Designing an antibody against a Halorubrum protein adenylyltransferase

The target is a protein adenylyltransferase from Halorubrum: MGSLTPKLEQEYPISELSIFGSYARGEQESDSDLDILVAFDKPVTLFDLVRLENELAEELGIEVNLVTKDSLKPRIETRVRDELVTV

The starting antibody Fv, with VH and VL each numbered sequentially: VH: QVQLQQSGPGLVKPSQTLSLTCGISGDSITNEYSYWNWLRQSPSRGLEWLGRTYYNQRWSNDYAVSMKSRITINPDTSRNQFSLQLNSVTPEDTAVYYCARLLYVDEGRGHFSFDVWGRGTLVTVSS VL: QSVLTQPPSASGTPGQRVTISCSGSSSNIGGRQVNWYQQVPGKPPKLLIYYINRRPSGVSDRFSGSKSGTSASLAISGLQSEDEADYYCEALDNNTMLMVFGGGTKLTVL

This is the structural model for those sequences.
Amino acid sequence: MGSLTPKLEQEYPISELSIFGSYARGEQESDSDLDILVAFDKPVTLFDLVRLENELAEELGIEVNLVTKDSLKPRIETRVRDELVTV
Amino acid sequence: QVQLQQSGPGLVKPSQTLSLTCGISGDSITNEYSYWNWLRQSPSRGLEWLGRTYYNQRWSNDYAVSMKSRITINPDTSRNQFSLQLNSVTPEDTAVYYCARLLYVDEGRGHFSFDVWGRGTLVTVSS
Amino acid sequence: QSVLTQPPSASGTPGQRVTISCSGSSSNIGGRQVNWYQQVPGKPPKLLIYYINRRPSGVSDRFSGSKSGTSASLAISGLQSEDEADYYCEALDNNTMLMVFGGGTKLTVL
């Protein structure tokens, strides 16, 4: 998990990377998506987000749902922040 | 209801520049989930993607490799429209040209689709 | 020449089920999504199926999509004369982030 971040930080301007959802709560099933919250310190495109999501899924061998802080709704954002597990 | 309104001349002489415009109603050209594309269709080439312009915190353009040396797509935020310019046309550039919105939707996993199309503009390159 | 491969034609009789195939690679159909478009002669393409198997509002549930490995399929059940059209598949290329198209399939309703 930590060894994946240095390679990706070279390709993408990642400033934060955290897990939330069922994996953060320890409630994941075998077909559960890994929910990841990401923040960037430089502008990126939605194509960059999709590409990063695909690369994470390939490296980890599970489906990944990548979400940015800017895309969280206020009510959902509060719940997500309470369960974050920093990578 | 999002709609795309195409305009531009239907006849262009060889070696000249093909120029088309696509107006947008019901959406903003700076919508961060919308990607503004030009495509064309001919019997010999089928449906062919030419390029796109979009705003994700800054303006970006992507062009098909085959078109890169001749194509320009420009946004015009004040008119909520985007243009196609294709330089040095030949009869092989004769086609129906479409503008289309590629929409990003995040319903579990983010995905892209061409959900709105202009009506098409037949452009004939002939002397 | 198209990146994705479709049969150039397909046919069926009213009431029957027809499938249209679309073949690609691990970098496109094997990835995130496949979309399908219907093009009636003289009109622009219209989004028919997105994200593998979802239907936009207003599209009949007679249309369904699926994919497996590097192949995708559009199924049309209860075939009707108005289904006579060209059908295009499209996918996201995971390497370039560009959308790639099939060559189209002309469906004839006999």

Every structure and binding effect described here comes from computation, and none has been measured.

Round 1. VH N56 touches target T45 and hydrogen-bonds to the L46 backbone, VH R58 grazes target P43, VH Y104 rests on target L46, and VH R109 forms a salt bridge with target E63. What follows from VH N56->T + R58->L + Y104->G + R109->E?

Prediction: Binding is far weaker, and the starting design remains the template, the sequence on which swaps are tried. No reliable complex emerges. Placing an acid beside target E63 and deleting an aromatic ring are both plausible causes.

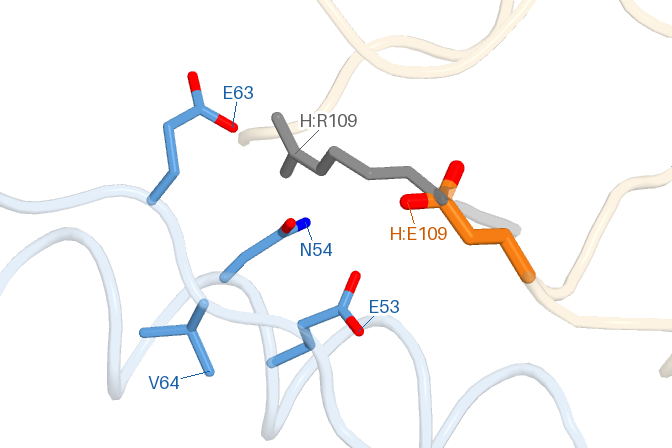
VH R109->E near target E53, N54 and E63, with the old side chain gray, the new one orange and target residues blue. Only one of the repeated predictions is pictured each time, with dashes for its possible hydrogen bonds; the discussion ignores those that don't recur across predictions.

Round 2. VH Y104 lies against target L46, while VH G110 has no lasting contact. What does VH Y104->F + G110->L do?

Prediction: Binding is essentially unchanged, so the template stays. Both new side chains touch target L46, and the phenylalanine also reaches F47. Hydrogen bonds to the target backbone appear elsewhere, yet the added contacts bring no net benefit.

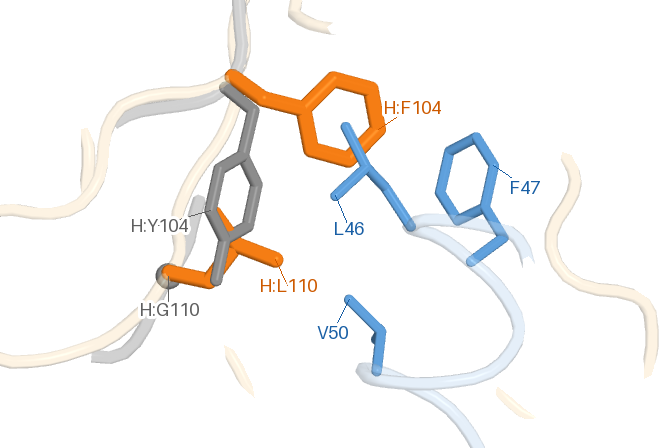
VH Y104->F + G110->L beside target L46, F47 and V50.

Round 3. VH Y35 touches target L46 and F47, VH L102 touches F47, and VH F112 covers both plus V50. VL N95 skims target R51. How does VH Y35->F + VH L102->F + VH F112->I + VL N95->F fare?

Prediction: The swaps impair binding and are dropped. VH F35 keeps its partners and the VL F95 backbone bonds to target R51, but VH F102 loses contact and VH I112 reaches only target F47. Thinner coverage of the hydrophobic patch may be the cost.

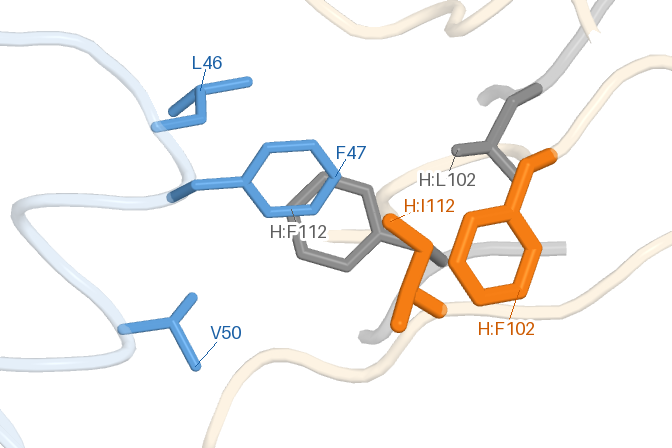
VH F112->I + L102->F with target L46, F47 and V50.

Round 4. VH G110 still has no steady partner, and VL M97 lies against target F47, V50 and R51. What happens with VH G110->L + VL M97->Q?

Prediction: Binding is stronger, and this pair enters the template. The antibody shifts, setting VH L110 against target L49, V50 and E53, with a hydrogen bond from its backbone to E53. VL Q97 still touches target F47 and now bonds to D48. The same leucine brought no net gain alongside a different swap in round 2, so its value may depend on the new seating.

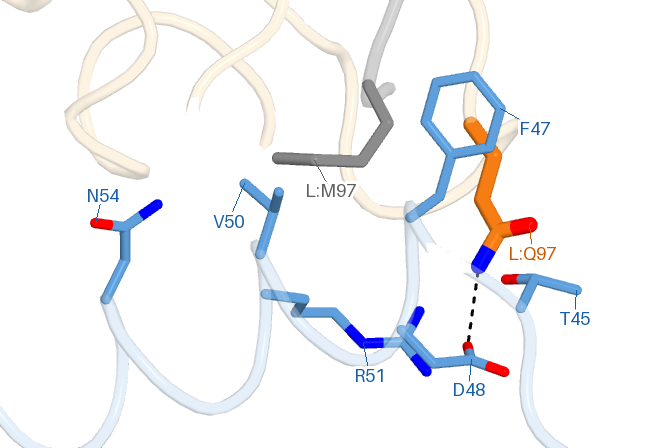
VL M97->Q among target F47, D48, V50 and R51.

Round 5. VH Y35 and R52 both meet target F47, VH Y104 covers target L46 and V50, and VL Y51 hydrogen-bonds to target N54. What comes of VH Y35->I + VH R52->S + VH Y104->S + VL Y51->I?

Prediction: This set greatly impairs binding and is discarded. The antibody cannot be placed with confidence. Smaller side chains probably remove much of the surface that encloses target L46 and F47.

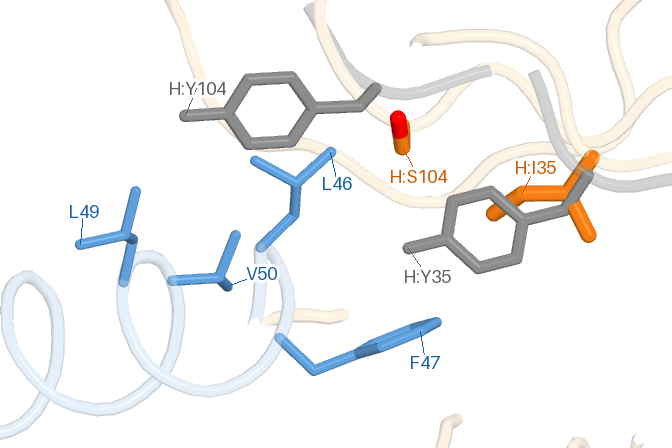
VH Y104->S + Y35->I, overlaid on the template's pose, near target L46, F47 and V50.

Round 6. VH L102 touches target F47, VH Y104 touches L46 and V50, VH D106 brushes N65, and VH L110 sits on L49, V50 and E53. Where does VH L102->F + Y104->R + D106->Y + L110->M lead?

Prediction: Binding is much weaker than the template's. There is no dependable structure to interpret, though arginine beside hydrophobic target residues is a suspect, since burying a charge is costly.

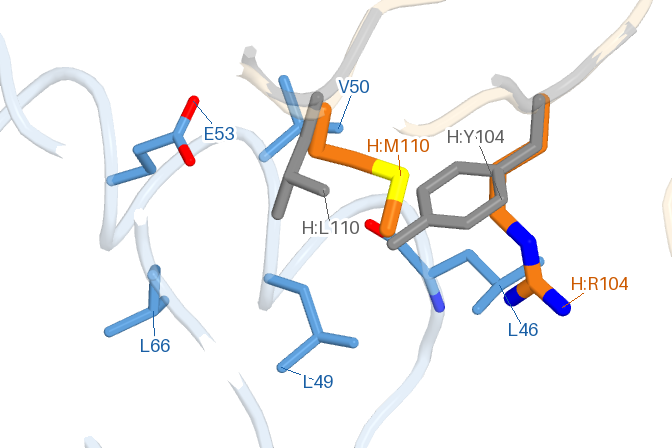
VH L110->M + Y104->R, overlaid on the template's pose, near target L46, L49, V50 and E53.

Round 7. VH Y104 contacts target L46 and V50. VL N94 leans on target R51 and bonds to it through its own backbone. What should we expect from VH Y104->F + VL N94->E?

Prediction: The pair sharply impairs binding, leaving the template as it is. VH F104 touches target L46 and F47, and VL E94 bonds to target N54. Meanwhile VH L110 loses its backbone bond to target E53 and VH R109 its packing against target E63, which may outweigh the gains.

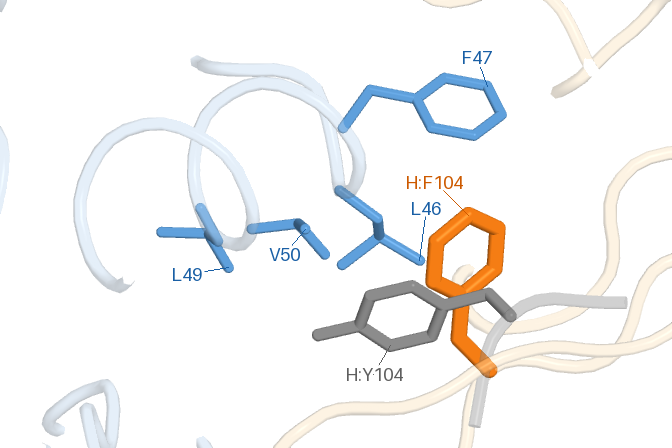
VH Y104->F beside target L46, F47, L49 and V50.

Round 8. Again VH Y104 starts on target L46 and V50, and VL N94 on target R51, while VH S113 makes no stable contact. What about VH Y104->F + VH S113->I + VL N94->E?

Prediction: Together they improve binding, and all three join the template. VH F104 touches target L46, VL E94 holds both target R51 and N54, and VH L110 extends to target L66. Only VH I113 separates this design from round 7, so it makes the difference in this setting. It has no steady target contact itself and may work by shaping the CDR-H3 loop.

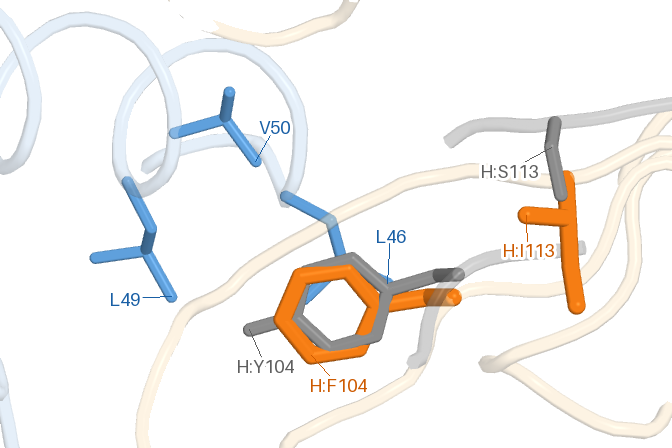
VH Y104->F + S113->I with target L46, L49 and V50.

Round 9. VH Y33 rests on target L46 and VH R52 on target F47. VL R32 bonds to target N54 and forms salt bridges with E58 and E63. How does binding respond to VH Y33->P + VH R52->G + VL R32->K?

Prediction: It becomes far weaker, and the template stands. In a shifted complex, proline hardly reaches target L46, glycine offers F47 nothing, and lysine merely touches N54. Lost packing and lost charge pairing probably both contribute.

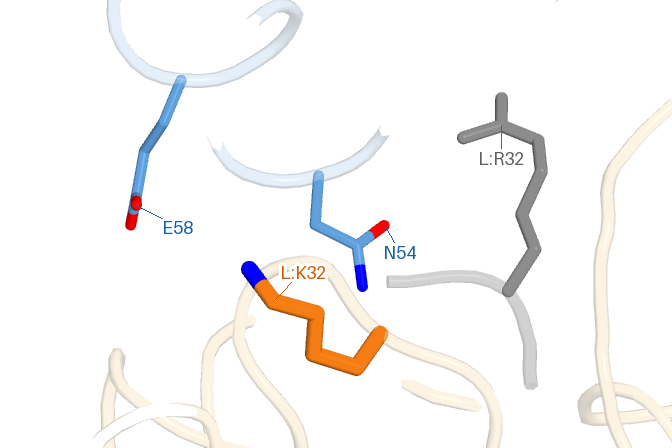
VL R32->K near target N54 and E58, with the template overlaid on the new pose.

Round 10. VH E32 grazes target L46, VH Y35 meets F47, VH F104 meets L46, and VL Q33 meets V50. What is the effect of VH E32->T + VH Y35->R + VH F104->R + VL Q33->M?

Prediction: The swaps severely impair binding, and none is kept. No trustworthy arrangement results. Two arginines are likely poor substitutes for aromatic rings against such a nonpolar surface.

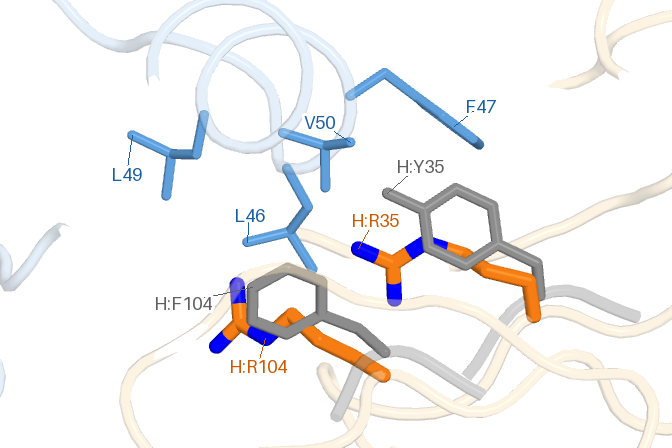
VH F104->R + Y35->R, overlaid on the template's pose, near target L46 and F47.

Round 11. VH D106 only brushes target N65, as VL Y51 does target E53 and E63, whereas VL L92 presses on target F47 and V50. What does VH D106->L + VL Y51->F + VL L92->N bring?

Prediction: Weaker binding, so the template is retained. VH L106 finds no partner and VL F51 stays peripheral. The antibody moves, VL N92 scarcely reaches target F47, and VL Q97 loses its bond to target D48. Trading a packed leucine for a polar amide is a likely liability.

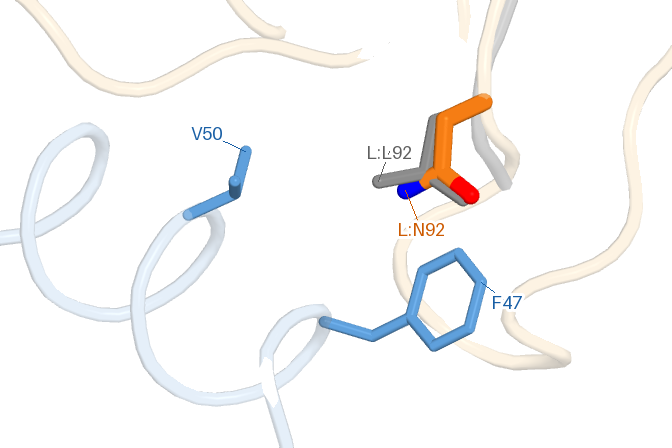
VL L92->N beside target F47 and V50.

Round 12. VH N56 now has no steady contact, while VL Q97 touches target F47 and bonds to D48. What if we apply VH N56->S + VL Q97->M, restoring the original methionine?

Prediction: Binding is much weaker, and the pair is set aside. VH S56 has no partner either. VL M97 touches target F47 and R51 but cannot supply the bond to D48, and as the antibody shifts, VL R32 loses target E58. This suggests that the glutamine helps hold VL in position.

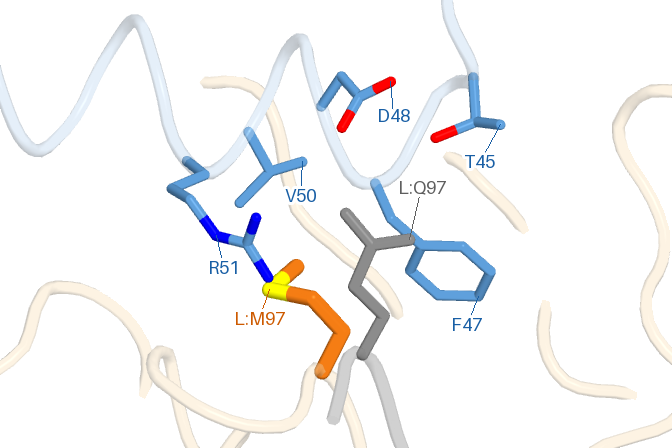
VL Q97->M among target T45, F47, D48 and R51.

Round 13. VH D106 skims target N65, VH L110 nestles among target L49, V50, E53 and L66, and VH F112 spans target L46, F47 and V50. How does VH D106->Y + L110->R + F112->L compare?

Prediction: It greatly impairs binding relative to the template. In the altered pose, tyrosine bonds to target N65, arginine pairs with E53, and both bond to the L66 backbone. But VH L112 reaches only target F47, like isoleucine in round 3. The new polar links apparently cannot repay the lost hydrophobic packing.

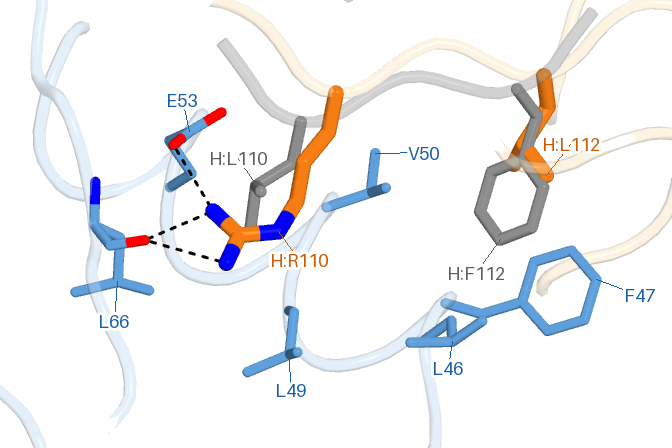
VH L110->R + F112->L with target L46, F47, V50, E53 and L66.

Round 14. VH G108 lightly touches target E53, V64 and N65, and VL L92 covers target F47 and V50. Which way does VH G108->L + VL L92->V go?

Prediction: Binding is weaker, and neither swap stays. VH L108 only grazes target N65, while VL V92 keeps target F47 but loses V50. Valine may be too short to span both, though losing glycine's flexibility could also matter.

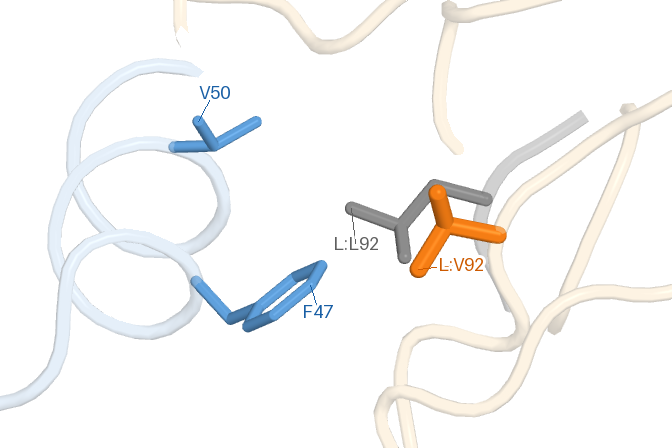
VL L92->V beside target F47 and V50.

Round 15. VH F104 sits on target L46, and VH L110 on target L49, V50, E53 and L66. What happens when both stay hydrophobic, in VH F104->I + L110->I?

Prediction: The change strongly impairs binding and is not adopted. VH I104 still touches target L46, but the pose moves and VH I110 retains only target V50. Isoleucine branches closer to the backbone than leucine, so shape probably matters as well as hydrophobicity.

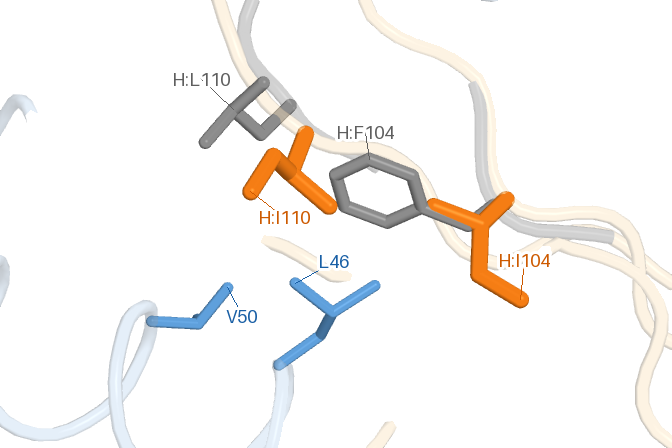
VH L110->I + F104->I near target L46 and V50, with the template overlaid on the new pose.

Round 16. VH L102 now lacks a steady partner, and VH G108 skims target E53, V64 and N65. VH L110 holds target L49, V50, E53 and L66, and VL L92 holds F47 and V50. What results from VH L102->I + VH G108->S + VH L110->I + VL L92->I?

Prediction: Far weaker binding, with no change of template. The VH S108 backbone bonds to target N65, but VH I110 loses target E53 and L66, and VL I92 loses target V50. The antibody also shifts and gives up salt bridges to target D33, E58 and E63, suggesting that small packing changes can disturb distant charge pairs.

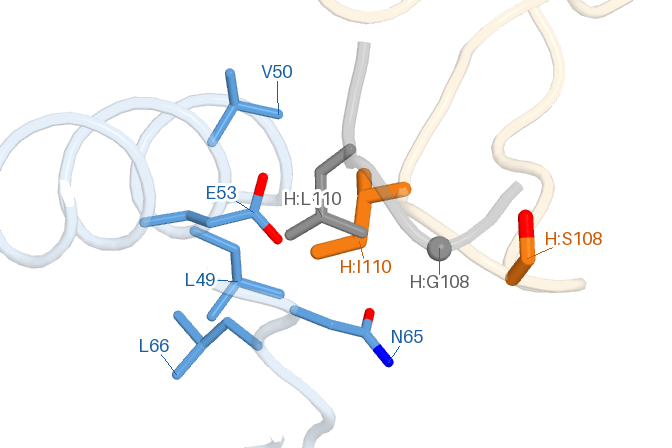
VH L110->I + G108->S with target L49, V50, E53, N65 and L66.

Round 17. VH L110 has those same partners, including its backbone bond to target E53. VL R32 engages target N54, E58 and E63, and VL Q97 engages target F47 and D48. What of VH L110->I + VL R32->K + VL Q97->Y?

Prediction: The trio impairs binding by a wide margin and is dropped. VL Y97 preserves a bond to target D48, but in the shifted complex VH I110 lacks target L66 and the bond to E53, and VL K32 pairs only with target E63. Any of these losses could contribute.

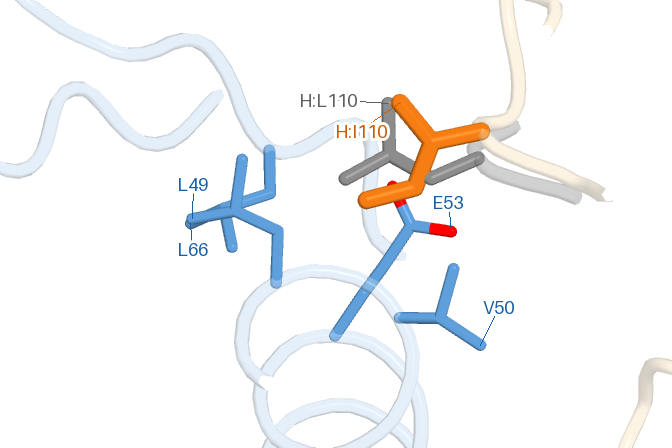
VH L110->I among target L49, V50, E53 and L66.

Round 18. VH Y55 and N56 make no lasting contact, VH D106 brushes target N65, and VL Q33 touches target V50. What does VH Y55->V + VH N56->S + VH D106->S + VL Q33->N do?

Prediction: Binding is stronger, and all four swaps enter the template. None of the new residues steadily touches the target, so their own contacts do not explain the gain. It may be indirect: VH Q57 now meets target P43, the VH R109 backbone bonds to target N65, and VL Q97 bonds to target T45.

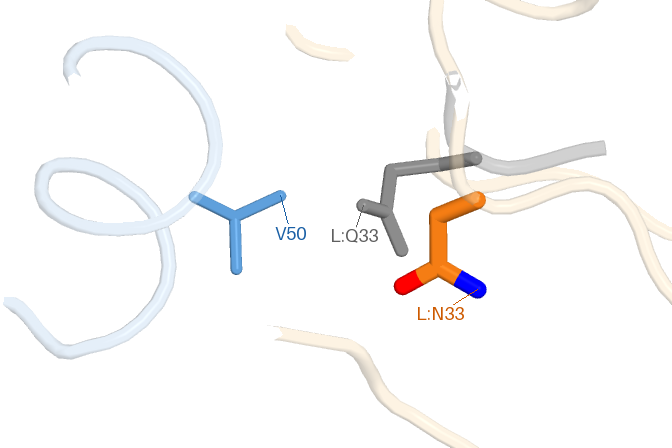
VL Q33->N beside target V50.

The best design is that of round 18, whose predicted binding is far stronger than the starting antibody's. It carries VH Y55->V + N56->S + Y104->F + D106->S + G110->L + S113->I and VL Q33->N + N94->E + M97->Q.

Its sequence is: VH: QVQLQQSGPGLVKPSQTLSLTCGISGDSITNEYSYWNWLRQSPSRGLEWLGRTYVSQRWSNDYAVSMKSRITINPDTSRNQFSLQLNSVTPEDTAVYYCARLLFVSEGRLHFIFDVWGRGTLVTVSS VL: QSVLTQPPSASGTPGQRVTISCSGSSSNIGGRNVNWYQQVPGKPPKLLIYYINRRPSGVSDRFSGSKSGTSASLAISGLQSEDEADYYCEALDENTQLMVFGGGTKLTVL

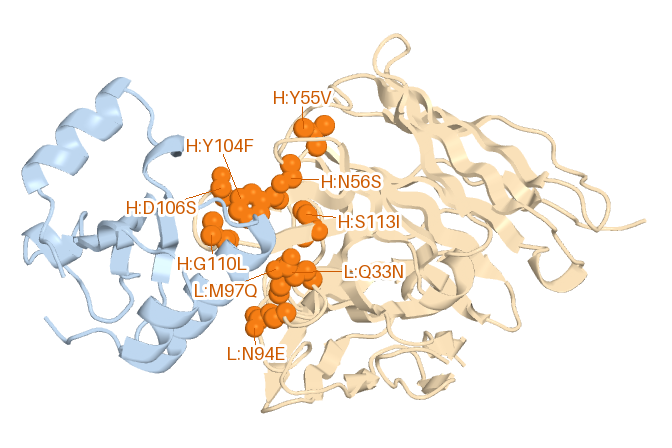
The whole final complex, with the target pale blue, the binder pale orange and side chains that differ from the start as orange spheres.

What, then, does this target want? The predictions favor broad coverage of its hydrophobic helical patch at L46, F47, L49 and V50. That comes from aromatic rings at VH 33, 35, 104 and 112, the long arginine at VH 52, and leucines at VL 92 and VH 110, the latter also reaching target L66.

Around the patch, they favor matched polar partners: VH R109 for target D33 and E63, VL R32 for target E58 and E63, VL Q97 for target T45 and D48, and VL E94 for target R51 and N54. The VH F104 and VL E94 pair is favored only with VH I113 present, so residues without target contacts deserve attention too.

The predictions disfavor sets of swaps that put charged or tiny residues against the patch, shrink VH F112, replace either key leucine even with a close relative, or remove the arginines facing the target's acids. Because the swaps came in groups, these lessons are firmer for combinations than for any single residue.